The target was the cell envelope integrity TolA C-terminal domain-containing protein from Pantoea, possibly a single domain of it: MKKLIGVLFVMALAGCQAHSVSGSPAASQTSIHPANDADYHRSAAMAVQSEFYDADSYKGRTCNLQLHQVSGQMPDSINTVGGDPALCTAAIEAIKKAIEHGRYPVKPSSPDSKLTESIPMVISPH

The starting design was a 65-residue minibinder: MKKKRKKRFLRVIFKPKTREQAEAYKKAYQEIIRELKAEGDEENEDWIENFEDYIEYLKERYGLA

Predicted starting complex, target first:
Amino acid sequence: MKKLIGVLFVMALAGCQAHSVSGSPAASQTSIHPANDADYHRSAAMAVQSEFYDADSYKGRTCNLQLHQVSGQMPDSINTVGGDPALCTAAIEAIKKAIEHGRYPVKPSSPDSKLTESIPMVISPH
Amino acid sequence: MKKKRKKRFLRVIFKPKTREQAEAYKKAYQEIIRELKAEGDEENEDWIENFEDYIEYLKERYGLA
């Protein structure tokens, strides 16, 4: 029985785990699967906002990030491409926490998606 | 000082690469605004304002309707 493996993700690293054979070890699935680009944009923005608590410290600053995210997956890299270094560090940490907590959406795989794998994201406290 | 430190809204936007992509993003944000308004939650007002501002930016920068 491999129900636990799906939840334990942790070791899933090993290639042959095959997947996920688990039915539903968790009472509710924690991954967010947007149906389209609009749902992805909303979910991603809300995810970052939910993990970012220090926005007042960065008023007037901007951070430019580039995420790499394959359809159906979580982002696998987050790089700073410009902006305030301290804000970018905080934003990257918020994104990482959102991923860890299952709040960051997987990338939609809809045929009509206009999202590329390289996703420019701009963070600015308002 | 028990004010809500996260009250300052963190704007998160995604940059289009082309005018066609900008149009698609505008439509996506318009749909998000419609959904947020339909929810009727007072917390959504900051999100609505954020996406309305971004739609105006897209219109201005890319010459959209």

The site comprised a helical face of the target, running from D37 to Q49, and the neighbouring strand from S118 to P125, with F52, D56, K114 and H126 around the edges. The binder's strand, L10 to K15, paired with the target strand through backbone hydrogen bonds, while its second and third helices covered the helical face. All structures and binding outcomes described here were computed, and none was measured. Each round applied swaps to the best binder so far, called the reference.

Round 1 introduced M1Q and K7E, and modelled binding moved upward relative to the starting design. Neither position had held a steady contact, and Q1 still had none. E7 lay near target D56, a pairing of like charges, so the contacts did not explain the gain. Both swaps entered the reference.

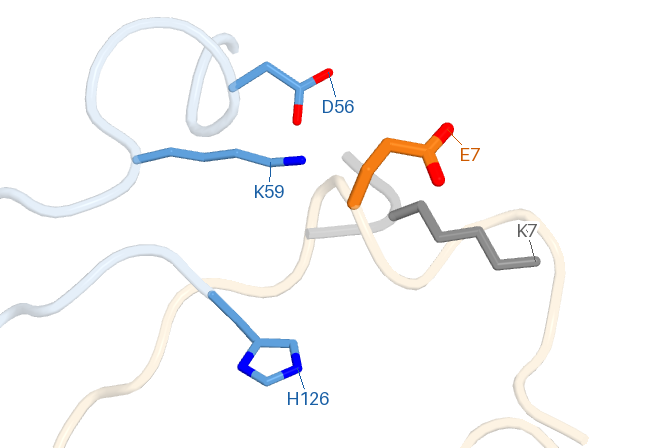
K7E near target D56, K59 and H126, with the old binder laid onto the new pose; old side chains are gray, new ones orange and target residues blue. The close-ups each come from a single predicted structure, whose polar contacts are dashed; the text follows the consensus of the predictions, so the two can differ.

With I32V in place in round 2, the target was predicted to be engaged less well than by the reference. In the second helix, I32 had touched target A38 and R42, whereas valine, one carbon shorter, reached only A38. Binder F51 gained contact with target R42, but strand residues V12 and I13 lost packing against target V48 and V122, respectively. The swap was dropped.

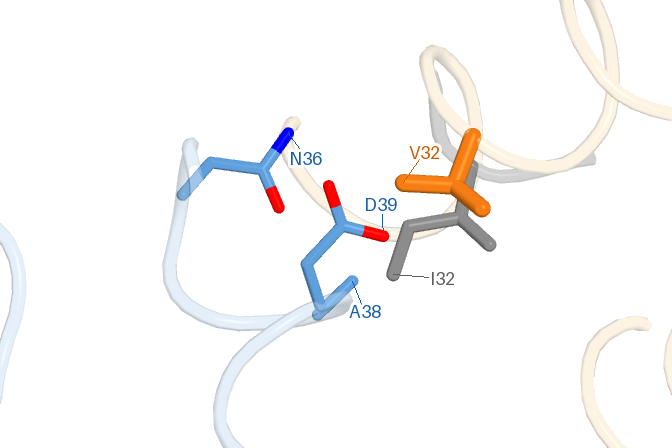
I32V beside target N36, A38 and D39, with the old binder laid onto the new pose.

Grafting W47F onto the reference in round 3 greatly loosened its predicted grip. W47, in the third helix, had rested against target A45, M46 and Q49. The variant could not be placed reliably, so the smaller ring's contacts were unknown, and it was set aside.

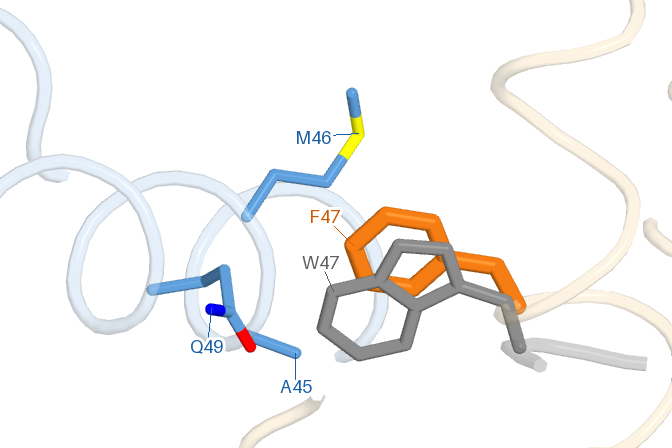
W47F with target A45, M46 and Q49.

Round 4 combined I32V and W47F, which tended to worsen modelled binding greatly. Both trimmed side chains facing the target helix, and again no dependable pose emerged. The result resembled that of W47F alone, and the reference stood.

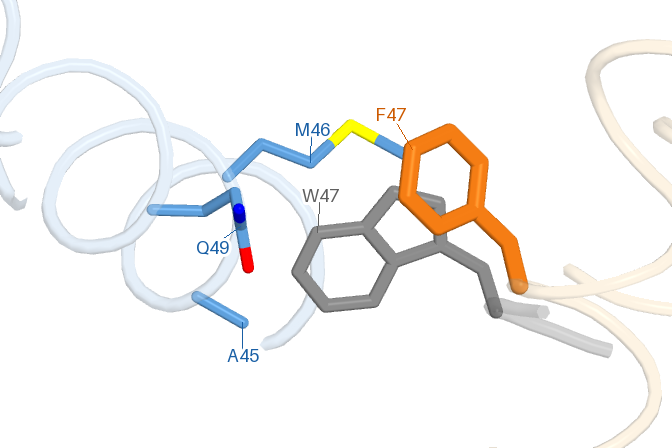
W47F with target A45, M46 and Q49, the variant laid onto the earlier design's pose.

Under R11M and A28K in round 5, predicted affinity fell steeply. R11 had paired its backbone with target S124 and hydrogen-bonded to H126, while A28 had sat against target A38. Methionine removed a charged hydrogen-bond donor and lysine may have crowded a close helix contact, but the pose was too uncertain to tell which mattered. Neither was kept.

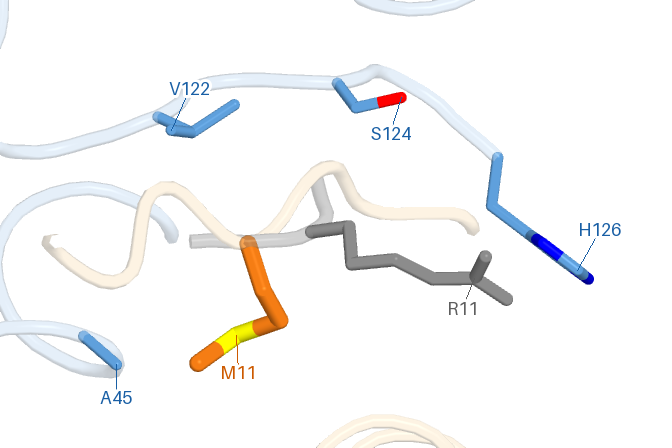
R11M with target A45, V122, S124 and H126, the variant laid onto the earlier design's pose.

In round 6, E7R with V12I was detrimental to predicted binding. R7 only grazed target D56, despite now carrying the opposite charge. V12 had nestled among target A45, V48, M121 and I123; isoleucine lost I123, and binder L10 exchanged target V48 for A55. A pocket with little spare room would account for this, although V12I was not tested alone. Both were discarded.

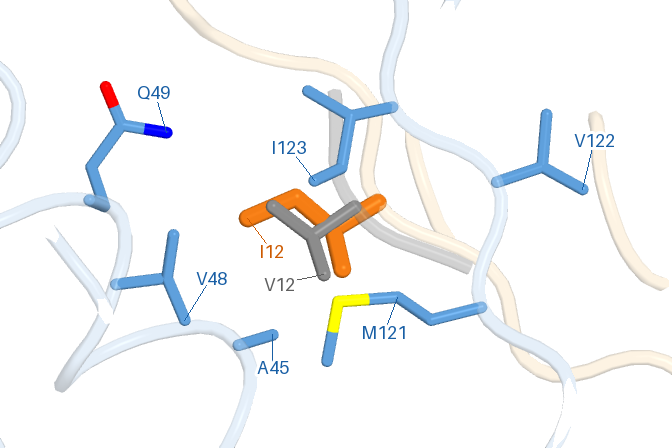
V12I among target A45, V48, Q49, M121, V122 and I123.

After K2S, K6R, I13L and W47F in round 7, computed binding rose above that of the reference. S2 and R6 had no steady contacts, and L13 kept the backbone bond to target V122 while losing the packing against it. F47 covered target A45, M46 and Q49, as tryptophan had, and binder F9 took over packing against target Q49 from L10. Given round 3, the effect of F47 seemed to depend on its companions, in a way the contacts did not reveal. All four were carried forward.

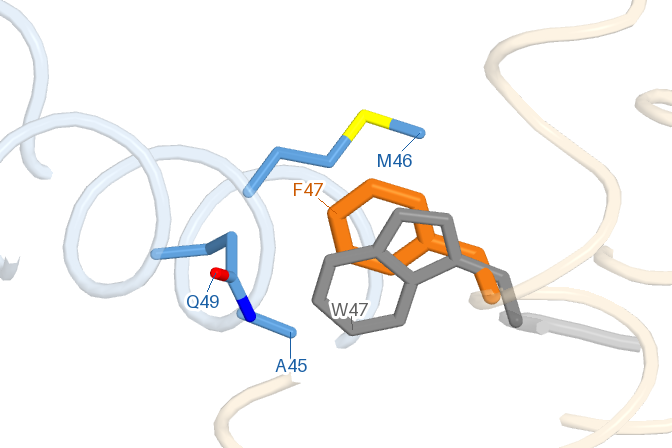
W47F against target A45, M46 and Q49.

With F9Y and R11H in round 8, the target was predicted to be engaged far less well. F9 had leaned on target Q49 and made a backbone bond to H126, and R11 had lain along target S124 and H126. The added hydroxyl or the shorter, largely neutral histidine might have disturbed this end of the strand pairing, but no trustworthy pose was available to show it. The reference was unchanged.

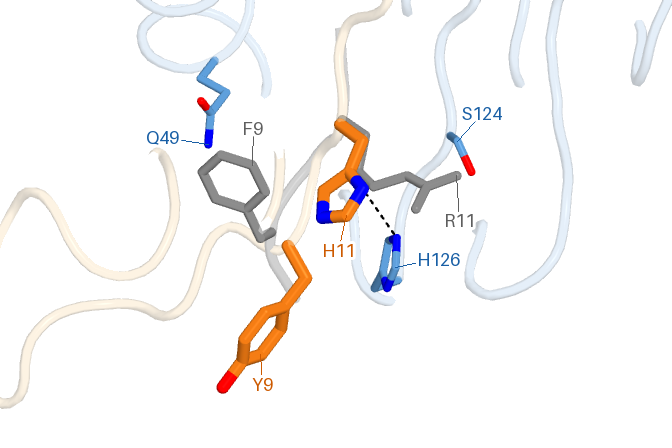
F9Y and R11H with target Q49, S124 and H126.

Adding I32V and E35Q in round 9 improved the modelled grip. E35 had formed a salt bridge with target R42 but also sat near the like-charged target D39. Neutral glutamine hydrogen-bonded to R42 without that repulsion. V32 kept target A38 and R42 while losing H41, and binder F51 gained target A45. Since I32V alone had hurt an earlier reference, charge relief was a plausible, though not isolated, cause. Both swaps were retained.

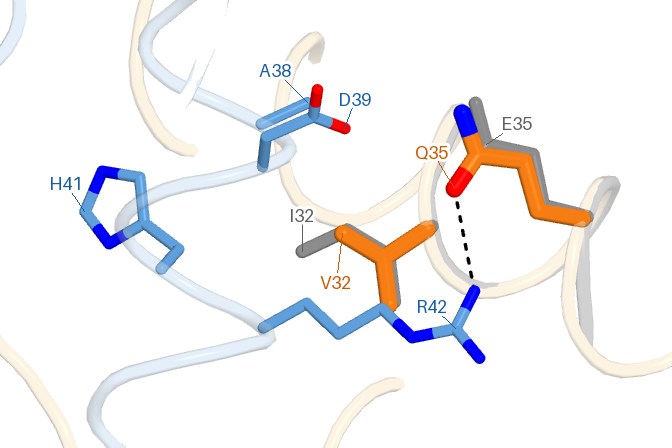
I32V and E35Q with target A38, D39, H41 and R42.

Round 10 tested F9K and R11K, which markedly worsened predicted binding. The backbone bonds to target H126 and S124 survived, but K9 lacked the ring's contact with target Q49, which binder L10 picked up. Binder R8 lost its salt bridge to target D56, and binder L36 and F51 lost target M46 and A45, respectively. Strand pairing alone was apparently insufficient, and the pair was rejected.

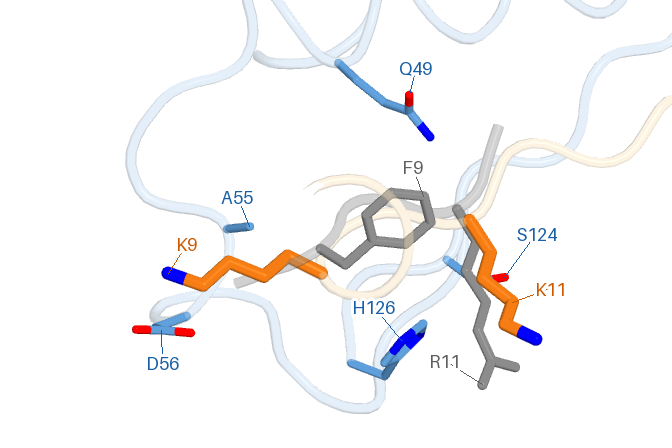
F9K and R11K with target Q49, A55, D56, S124 and H126.

Under L10V and A28H in round 11, computed affinity dropped sharply. The binder adopted a different pose. L10 had made a backbone hydrogen bond to target Q49 and lain against F52, I123 and P125, whereas V10 held no steady contact. H28 left target A38 for D37, D112 and T116, hydrogen-bonding to D112. Either shorter reach at position 10 or extra bulk at 28 could have displaced the binder, and neither swap was adopted.

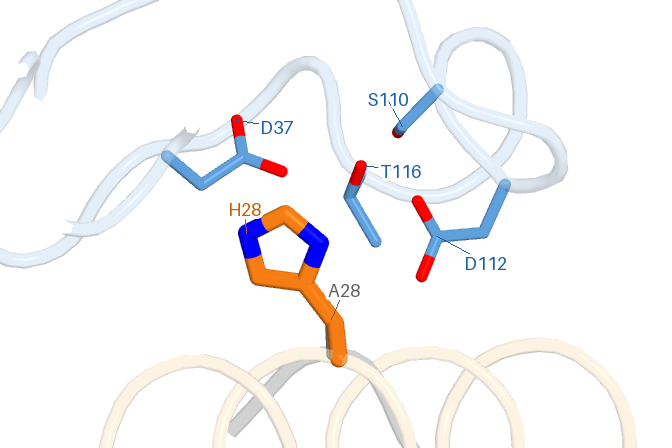
A28H with target D37, S110, D112 and T116, the old binder laid onto the new pose.

In round 12, E7R with F47W was unfavorable for modelled binding. Position 7 had no steady contact before or after, and tryptophan touched the same target A45, M46 and Q49 as phenylalanine. Binder L36 and F51 lost target M46 and A45, despite gains in and near the binder's strand. The larger ring may have disturbed its neighbours in this background, but E7R had also featured in the decline of round 6. The reference kept E7 and F47.

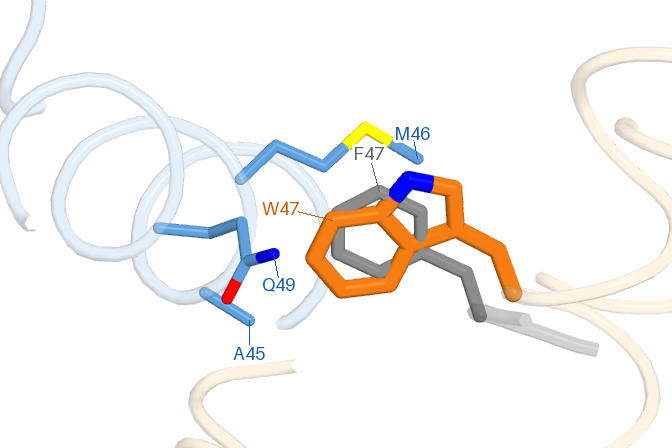
F47W against target A45, M46 and Q49.

Following V12D and L13I in round 13, predicted binding moved far downward. The pose changed, with D12 leaving the pocket of target A45, V48, M121 and I123 to hydrogen-bond with target N64. I13 touched target P120 and lacked the backbone bond to V122. The cost of burying a carboxylate among nonpolar side chains was the likelier cause, since isoleucine had occupied position 13 in earlier references. Both were abandoned.

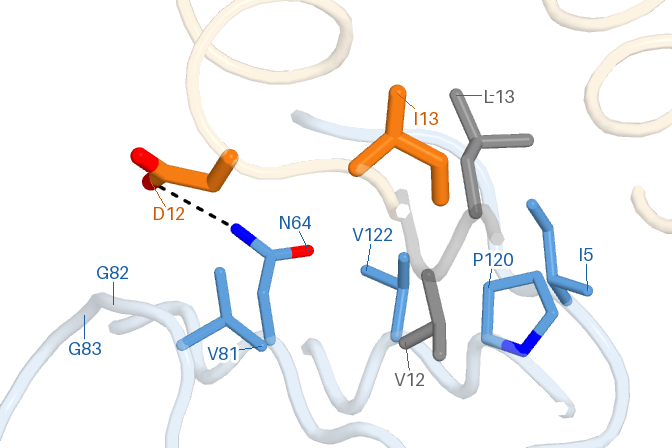
V12D and L13I with target residues including N64, P120 and V122, the old binder laid onto the new pose.

With K4A, E31L, Q35F and L36A in round 14, modelled engagement was poorer than that of the reference. Position 4 had no steady contact either way. In the second helix, E31 had touched target A38, Q35 had hydrogen-bonded to target R42, and L36 had lain against target R42 and M46. The pose shifted, and none of their replacements held a contact. This charged patch seemed to gain nothing from the nonpolar substitutes, and the set was dropped.

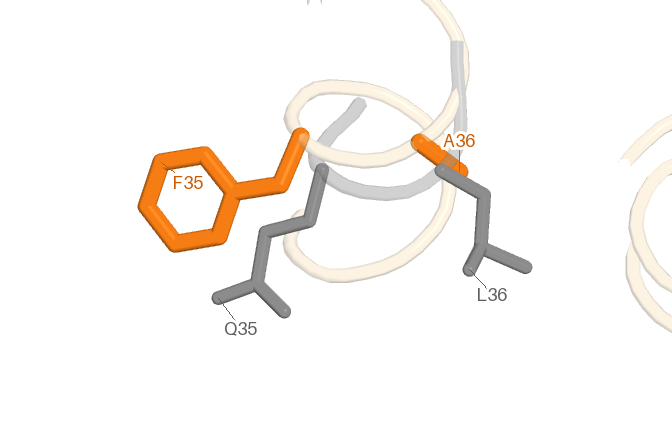
Q35F and L36A, with the old binder laid onto the new pose and no target residue close enough to draw.

Introducing L10F and F47W in round 15 severely weakened the predicted grip. The variant could not be positioned with confidence. Phenylalanine may have been too bulky for leucine's place against target F52, I123 and P125, though the restored tryptophan could also have contributed. Neither was carried forward.

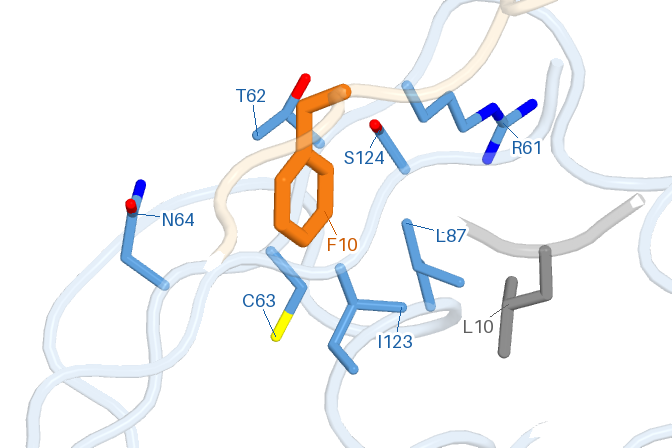
L10F with target residues including R61, N64, I123 and S124, the variant laid onto the earlier design's pose.

Round 16 made the single swap I55V, which improved computed binding. Neither side chain at this third-helix position had a steady target contact, so the interface offered no explanation; altered packing within the binder was one possibility. V55 joined the reference.

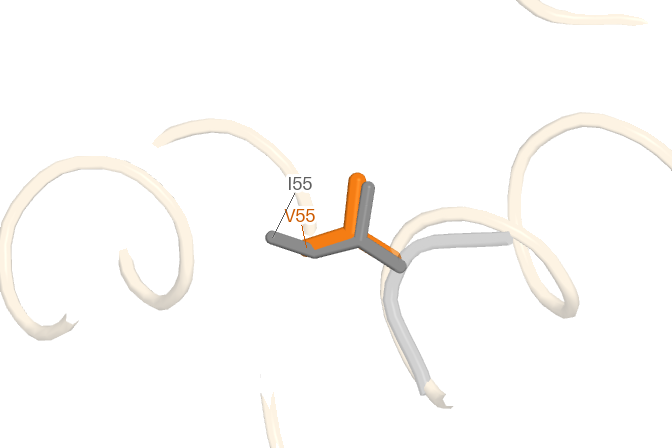
I55V, with no target residue close enough to draw.

Under R6K and R11K in round 17, predicted affinity declined greatly. Position 6 made no steady contact in either form. K11 preserved the backbone bond to target S124 and the contact with H126, while binder Q21 lost its hydrogen bond to the backbone of target K114. These small changes hardly explained the loss, although every variant replacing R11 had fared much worse. The reference was kept.

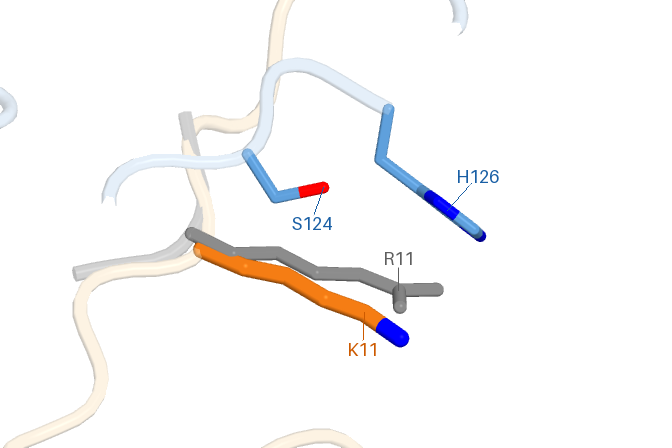
R11K with target S124 and H126.

The best design was that of round 16, carrying M1Q, K2S, K6R, K7E, I13L, I32V, E35Q, W47F and I55V. It had a confidently modelled interface and was predicted to bind far better than the start: QSKKRRERFLRVLFKPKTREQAEAYKKAYQEVIRQLKAEGDEENEDFIENFEDYVEYLKERYGLA

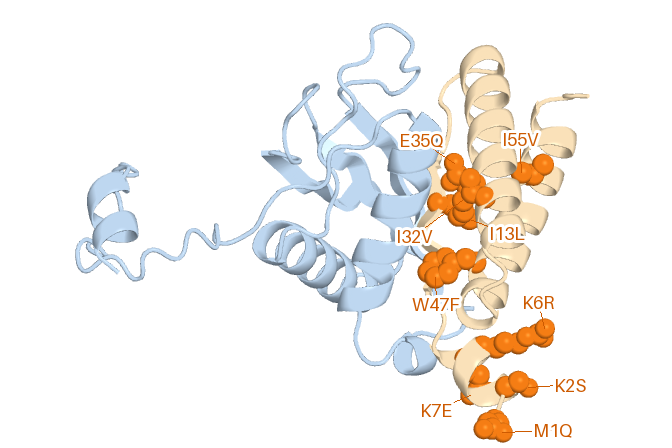
The final complex, with the target pale blue, the binder pale orange and side chains differing from the start shown as orange spheres.

The predictions favored a binder strand paired with target P120, V122, S124 and H126 and anchored by closely fitting nonpolar side chains. These were L10 against target F52, I123 and P125, and V12 among target A45, V48, M121 and I123. Binder F14, never varied, lay against target Y40, H41, A44, I119 and M121. Phenylalanine at binder position 9 and arginine at 11 also appeared preferred, with even lysine a poor substitute, although these positions were only changed alongside others.

On the target's helical face, the predictions favored a small binder residue at 28 opposite target A38, neutral Q35 and acidic E39 toward target R42, and leucine at 36 against target R42 and M46. An aromatic ring at binder position 47 covered target A45, M46 and Q49. F47 and V32 helped form better designs only in combination, each having lowered predicted binding alone. The changes to avoid, judged from combined swaps, were charge or extra bulk at position 12, resizing L10, enlarging A28, replacing R11 and stripping away the second helix's contacts with target R42.